# Single-residue changes in a nanobody against Paraburkholderia shikimate kinase

The target is shikimate kinase from Paraburkholderia. The modelled site spans helix, strand and loop residues, combining small hydrophobic side chains with charged groups and exposed backbone.

Target sequence: MNARRVVVTDVGELAEALRPVAGGLITFDGCDGAGKTTLALKLSEALGHEVVDVDKHLNRQMGEYVKAIRLSELASDVESAFARSPVVLLSGICMRQVLVAINRIATVAVYVQRNTPMGLAGDSDFIDVESGLEASKDVLSFFTELDREVYAYHRAYRPRENADIVFTRIAH

Starting nanobody (VHH) sequence: DVQLQASGGGSVQAGGSLRLSCVASQNLPGFIFIGWYRQVPGSQRERVALIFYGVAAYAGSVEGRFTISRDNAKNSIYLQMNNLKPEDSAVYYCRALGEYDYWGQGTQVTVSS

Here is the predicted structure of the unmutated complex.
Amino acid sequence: MNARRVVVTDVGELAEALRPVAGGLITFDGCDGAGKTTLALKLSEALGHEVVDVDKHLNRQMGEYVKAIRLSELASDVESAFARSPVVLLSGICMRQVLVAINRIATVAVYVQRNTPMGLAGDSDFIDVESGLEASKDVLSFFTELDREVYAYHRAYRPRENADIVFTRIAH
Amino acid sequence: DVQLQASGGGSVQAGGSLRLSCVASQNLPGFIFIGWYRQVPGSQRERVALIFYGVAAYAGSVEGRFTISRDNAKNSIYLQMNNLKPEDSAVYYCRALGEYDYWGQGTQVTVSS
């Protein structure tokens, strides 16, 4: 069967698919509020792997997300997590950019996508820009600084197109 | 302990075809997924094609032009690349994920206009 990408919708199925992995970094990328950390915590519960949350390493006095990350602290936390678990679950936004900054490579890259109850992507502007479909000037005018950063990240790094697995969930 | 040896790259004119091969030192059926990725200098590695539990998945930029396949008897993974474009120029890496993540050394593909 041929597909554009691997899509998983059930946490139990994802956990069983990843259970054979014995080492490395499993990353959870996606838009703010997509449910990345929740998914990582559920997988930790099912598989026993350590979780690191990028958001816990933010310097709240910085304006931009990636620049606000205490990178040495994050890198040290990931290293410490690997000392306790051969597989580490890392959640955050702008993940492909964060990984470059801490000199790490994802073993499995999961993109977490929230869908509407009708099954449509909830963050379509960010997903569409990966393929060159720009949001209108009106939509862009309502973006926060974080939205603009995440939008530029999707254009440049195409995290959903380059994910190994897309995990979709219904947002309520 | 698993080694992946990639080959089949080379130079080709736009519209041409190439077939990449990747030979694994161990049996392929034990892997969660197998695939091909590519990287242009100065850019991050991008997914091209992978097989996950019998499902072949393709990047949008190569869909309909590239075909991933496997030959378990030869422990080999293939990428048939048709209708090549200059933007397909990159180093192509094969990958096999099982308990651990294994990557081939890369093979250069260059497509001239």

All structures and outcomes here come from computation, and none reflects a measured affinity. Residues are numbered sequentially along each chain, not by an antibody scheme.

In the starting model, the binder's CDR1 rests on target P20 and D164, its CDR2 runs along the target's N-terminal segment, and its CDR3 reaches target A22, G23, T107 and D164. The framework also takes part, meeting target residues that include R96, R158 and E161. Each mutant is compared with the template, the best design up to that point.

(1) R95K, in CDR3, sharply reduces predicted binding. In the template, binder R95 forms a salt bridge with target D164 and a hydrogen bond to the backbone of target T107. The mutant cannot be placed reliably on the target. Lysine keeps the positive charge, so the loss suggests that arginine's reach and branched hydrogen-bonding group are needed to span these partners.

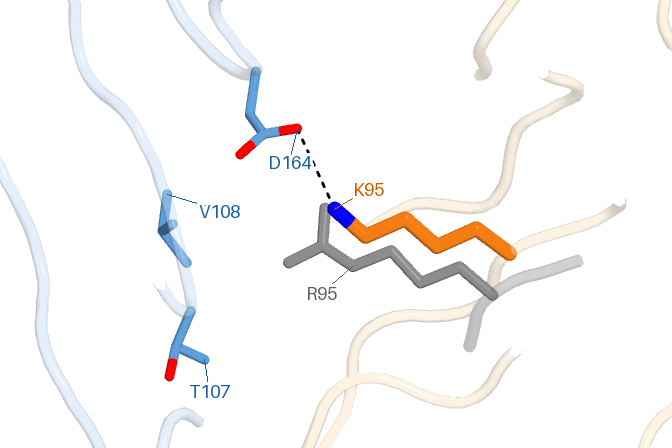
Binder change R95K, with the old side chain in gray, the new one in orange, and target T107, V108 and D164 in blue. These views use one predicted model apiece and draw its polar contacts as dashes; the description keeps to bonds found in a majority of the models.

(2) With I32Y, in CDR1, predicted binding is greatly reduced. Binder I32 lies against target P20, whereas the tyrosine mutant has no dependable bound structure. The larger ring and its polar hydroxyl may fit poorly on this nonpolar surface.

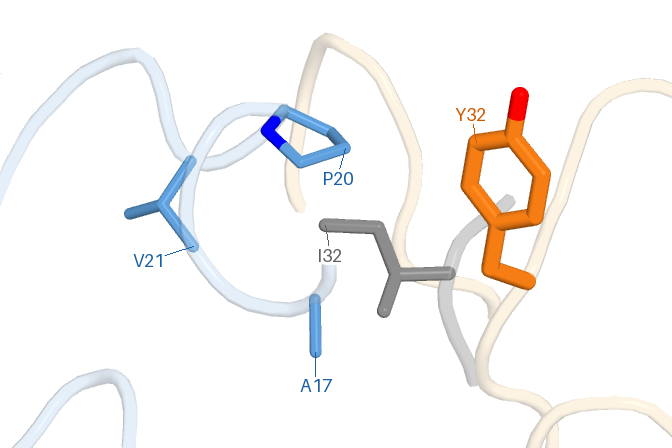
Binder change I32Y beside target A17, P20 and V21.

(3) R95Q causes a large reduction in predicted binding. Glutamine can donate hydrogen bonds, but it is shorter than arginine and has no charge to pair with target D164. The model finds no convincing arrangement of the complex, consistent with a need for arginine's links to target D164 and T107.

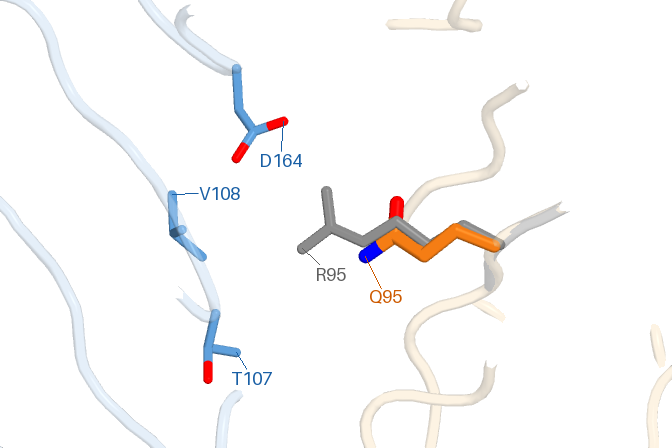
Binder change R95Q, laid onto the template's pose, with target T107, V108 and D164.

(4) Predicted binding is reduced by I32L. Leucine contacts target A17 in place of P20, and binder R47 loses its hydrogen bond to the backbone of target R4. Leucine and isoleucine match in size, so the shape of the side chain appears to matter here. The starting design remains the template.

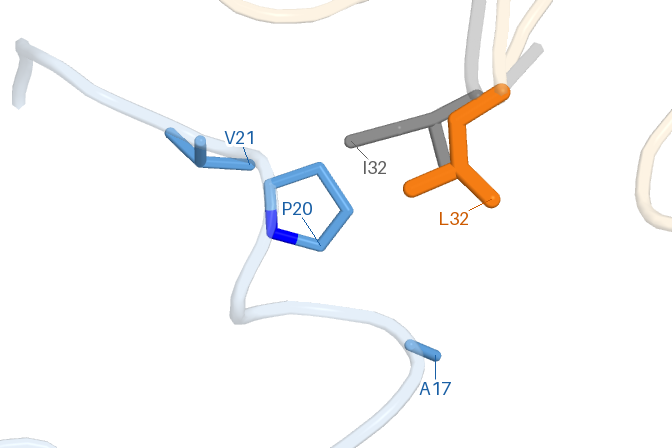
Binder change I32L beside target A17, P20 and V21.

(5) Y53L, in CDR2, improves predicted binding. The tyrosine only grazes target A17, while the leucine settles against target V6. Its neighbours gain contacts too, binder F52 with target I165 and binder V55 with target V6. Removing the bulky ring plausibly lets the loop sit closer to this hydrophobic patch. The mutant becomes the template.

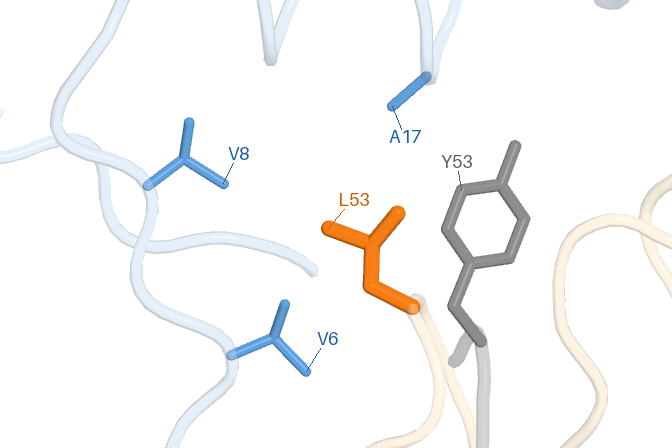
Binder change Y53L with target V6, V8 and A17.

(6) For V55A, also in CDR2, predicted binding is reduced. Binder V55 rests on target V6, but alanine makes no lasting contact with the target. The likely cost is the hydrophobic packing supplied by valine's methyl groups, and V55 is kept.

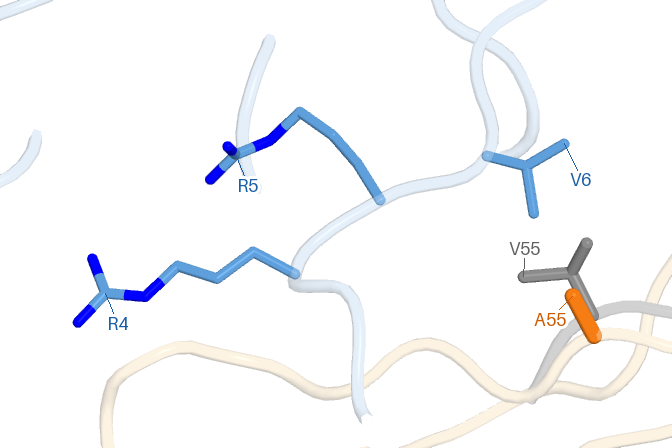
Binder change V55A near target R4, R5 and V6.

(7) A59Y, at the end of CDR2, strongly reduces predicted binding. Binder A59 makes only marginal contact with target E161, and the mutant yields no trustworthy complex. A tyrosine may crowd the area where binder R47 and G60 hydrogen-bond to E161, although no reliable contacts are available to confirm this.

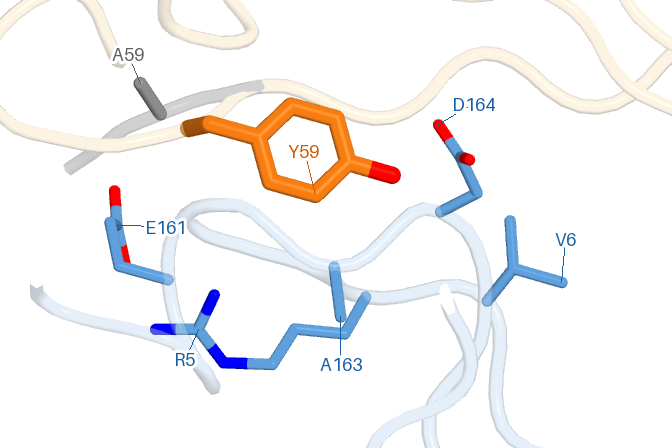
Binder change A59Y, laid onto the template's pose, with target R5, V6, E161, A163 and D164.

(8) With E99A, in CDR3, predicted binding is improved. The glutamate's packing against target A22 disappears, but the main-chain hydrogen bond to that residue survives. Elsewhere, binder E63 gains a salt bridge with target R4. The glutamate has no charged partner on the target, so removing it may spare the cost of partly burying a carboxylate. E99A joins Y53L in the template.

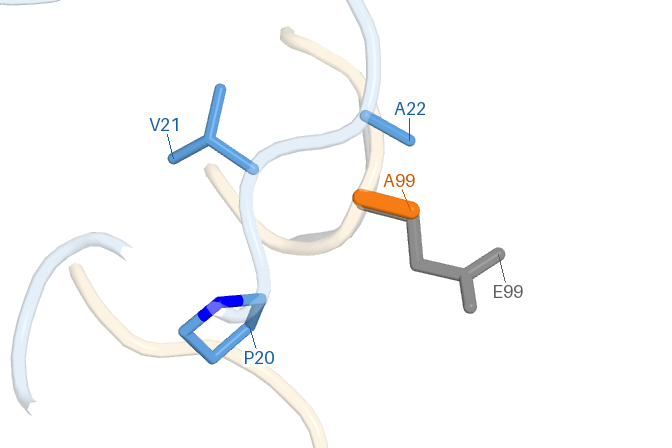
Binder change E99A beside target P20, V21 and A22.

(9) Predicted binding is much reduced by A57L, in CDR2. Alanine touches target R5, and leucine extends this packing to V6. However, binder R47 loses its hydrogen bonds with target E161 and N162, and binder A56 loses its backbone pairing with target M1. The added hydrophobic bulk seems to disturb polar contacts that are worth more than the new packing.

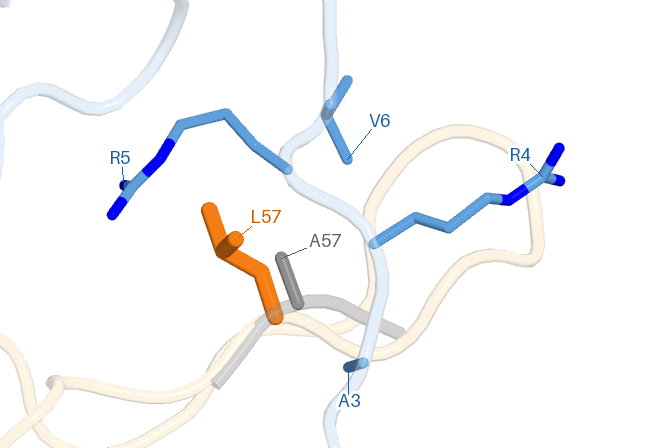
Binder change A57L alongside target A3, R4, R5 and V6.

(10) L53M leaves predicted binding essentially unchanged. In the current template, binder L53 lies against target A17, and methionine reaches target E13 instead. At target R4, a backbone hydrogen bond with binder Y58 appears while the salt bridge with binder E63 is lost. These exchanges may roughly cancel, and the template keeps leucine.

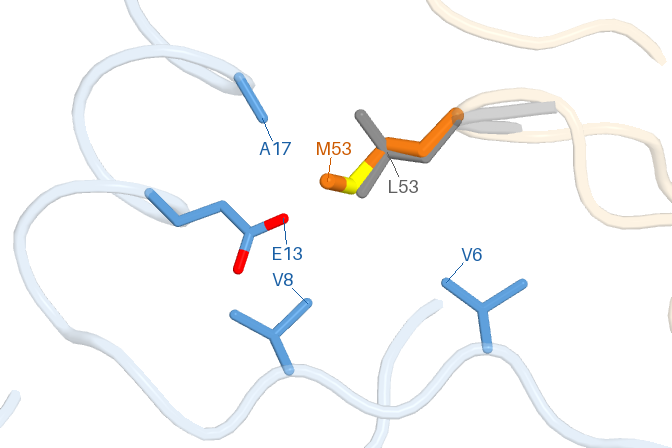
Binder change L53M with target V6, V8, E13 and A17.

(11) A57D improves predicted binding. Where alanine only touches target R5, aspartate packs against R5 and V6, forms a salt bridge with R5 and hydrogen-bonds to the V6 backbone. New packing also joins binder R47 to target R5, binder F52 to target V8, and binder L97 to target V108. Hydrogen bonds are lost between binder R45 and target R96, and between binder R47 and target R4 and N162. Leucine reaches the same target residues as aspartate, so the benefit probably comes from the carboxylate, which may also ease repulsion between binder R47 and target R5. This mutant is the new template.

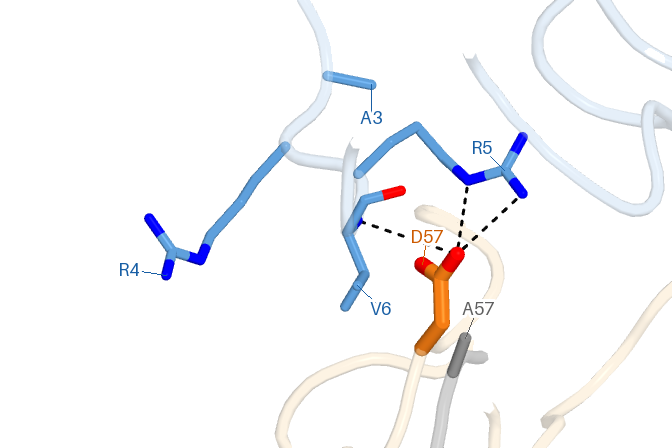
Binder change A57D alongside target A3, R4, R5 and V6.

(12) After A56P, in CDR2, predicted binding is about the same. Alanine and proline each merely brush target V6. Binder F33 takes over from L97 against target V108, binder R47 regains its backbone hydrogen bond to target N162, and binder Y100 loses its packing on target G23. The loop appears to tolerate proline's rigidity without profiting from it, and the change is not retained.

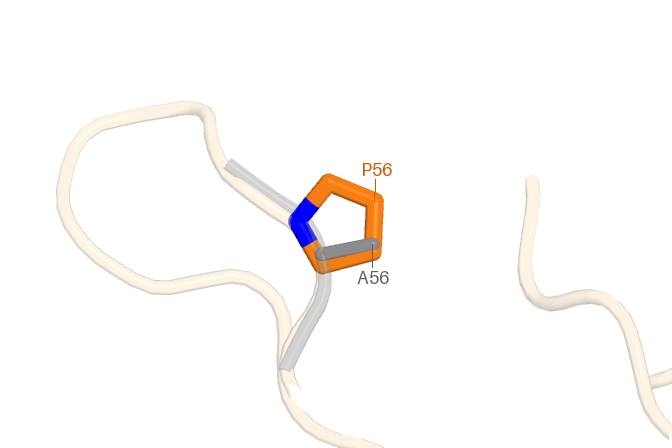
Binder change A56P, with no target residue close enough to be drawn.

(13) D101R, in CDR3, reduces predicted binding severely. Binder D101 sits against target T107, and the mutant has no well-defined position on the target. The contact alone does not explain so large a loss. A long, positive side chain might crowd this spot or repel binder R95, which also engages T107.

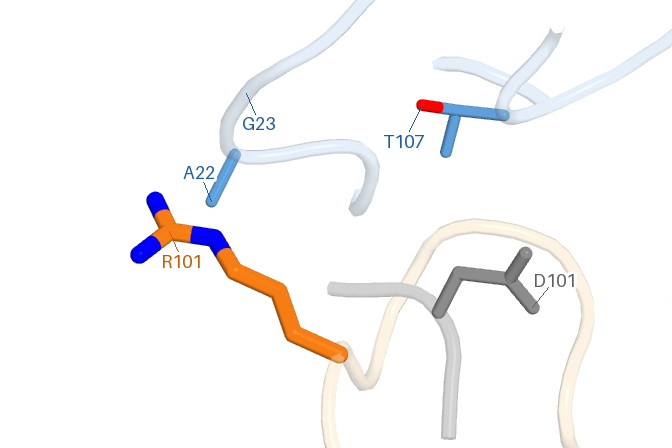
Binder change D101R with target A22, G23 and T107.

(14) Predicted binding is effectively unchanged by L53A. In this template, binder L53 only skims target V8, E13 and A17, and alanine has no persistent contact. Binder R47 recovers its backbone bond to target N162, while binder L97 leaves target V108. With methionine and alanine both tolerated, the earlier gain from Y53L probably owes more to removing tyrosine than to adding leucine. L53 stays in the template.

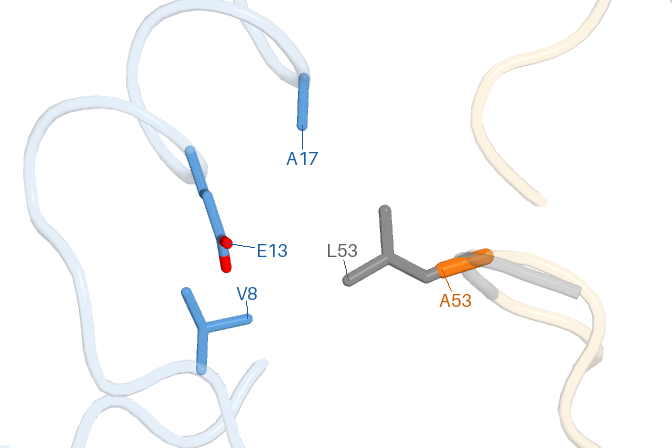
Binder change L53A with target V8, E13 and A17.

(15) G30N, in CDR1, makes no appreciable difference to predicted binding. Neither residue holds a contact with the target, which probably explains the tolerance. Packing between binder L97 and target V108 is again lost without evident cost, and the template stands.

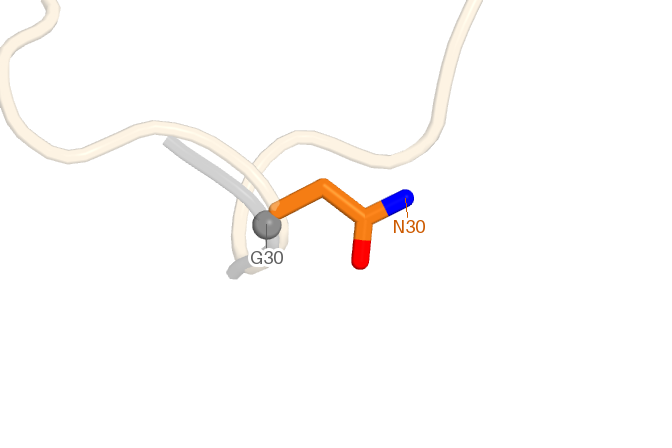
Binder change G30N, with no target residue near enough to show.

(16) With I34V, also in CDR1, predicted binding stays level. The change removes a methyl group from a side chain that has no stable target contact before or after. Binder Y100 no longer rests on target G23, apparently a minor loss. The change is not carried forward.

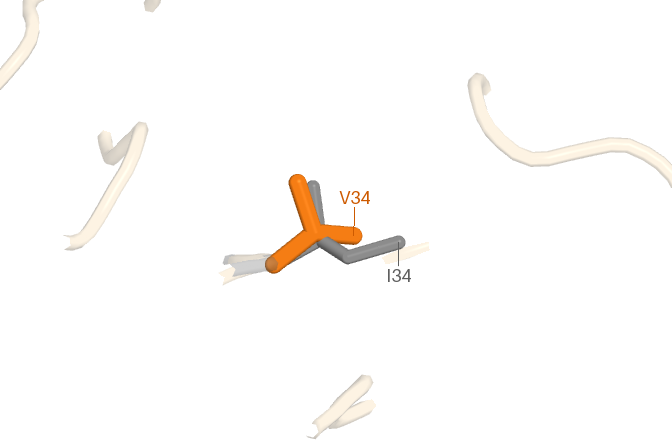
Binder change I34V, with no target residue within drawing range.

(17) R95I leaves predicted binding greatly reduced. An isoleucine side chain can supply neither the salt bridge to target D164 nor the hydrogen bond to the backbone of target T107, and no reliable complex emerges. Together with the lysine and glutamine mutants, this suggests that the position needs charge, length and hydrogen-bond geometry at once.

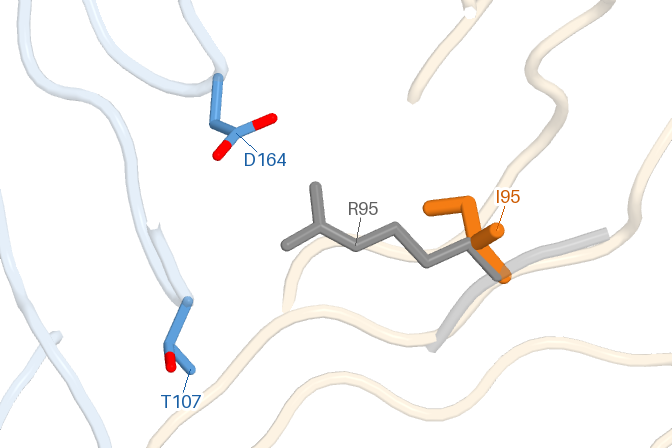
Binder change R95I, laid onto the template's pose, with target T107 and D164.

The best design is Y53L/A57D/E99A. Its predicted binding is greatly improved over the start, and its interface is modelled with confidence.

Final sequence: DVQLQASGGGSVQAGGSLRLSCVASQNLPGFIFIGWYRQVPGSQRERVALIFLGVADYAGSVEGRFTISRDNAKNSIYLQMNNLKPEDSAVYYCRALGAYDYWGQGTQVTVSS

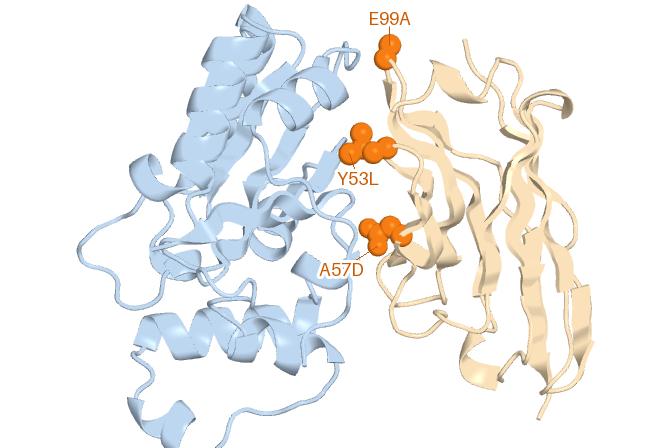
The whole final complex, with the target in pale blue, the binder in pale orange and the side chains changed by Y53L/A57D/E99A as orange spheres.

For this target, the predictions favor a binder with well-placed charges that also hydrogen-bond to exposed backbone. Arginine at binder position 95 links target D164 and T107, and aspartate at position 57 links target R5 and V6. The framework adds salt bridges from binder E46 to target R158 and from binder R47 to target E161, along with a hydrogen bond from binder Y37 to target D164, although no mutant tests these directly.

Around these polar contacts, the predictions favor compact hydrophobic packing, with isoleucine at binder position 32 against target P20 and valine at 55 against target V6. Binder F52, also untested, covers target V8, A17 and I165. Binder position 53 does better with leucine than with tyrosine and also accepts methionine or alanine. Position 99 bonds through its backbone and does better with alanine than with glutamate, while the changes tried at 30, 34 and 56 are neutral. The binder changes to avoid, on these predictions, are replacing R95, reversing the charge at 101, shortening V55 to alanine, and placing tyrosine at 32 or 59 or leucine at 32 or 57.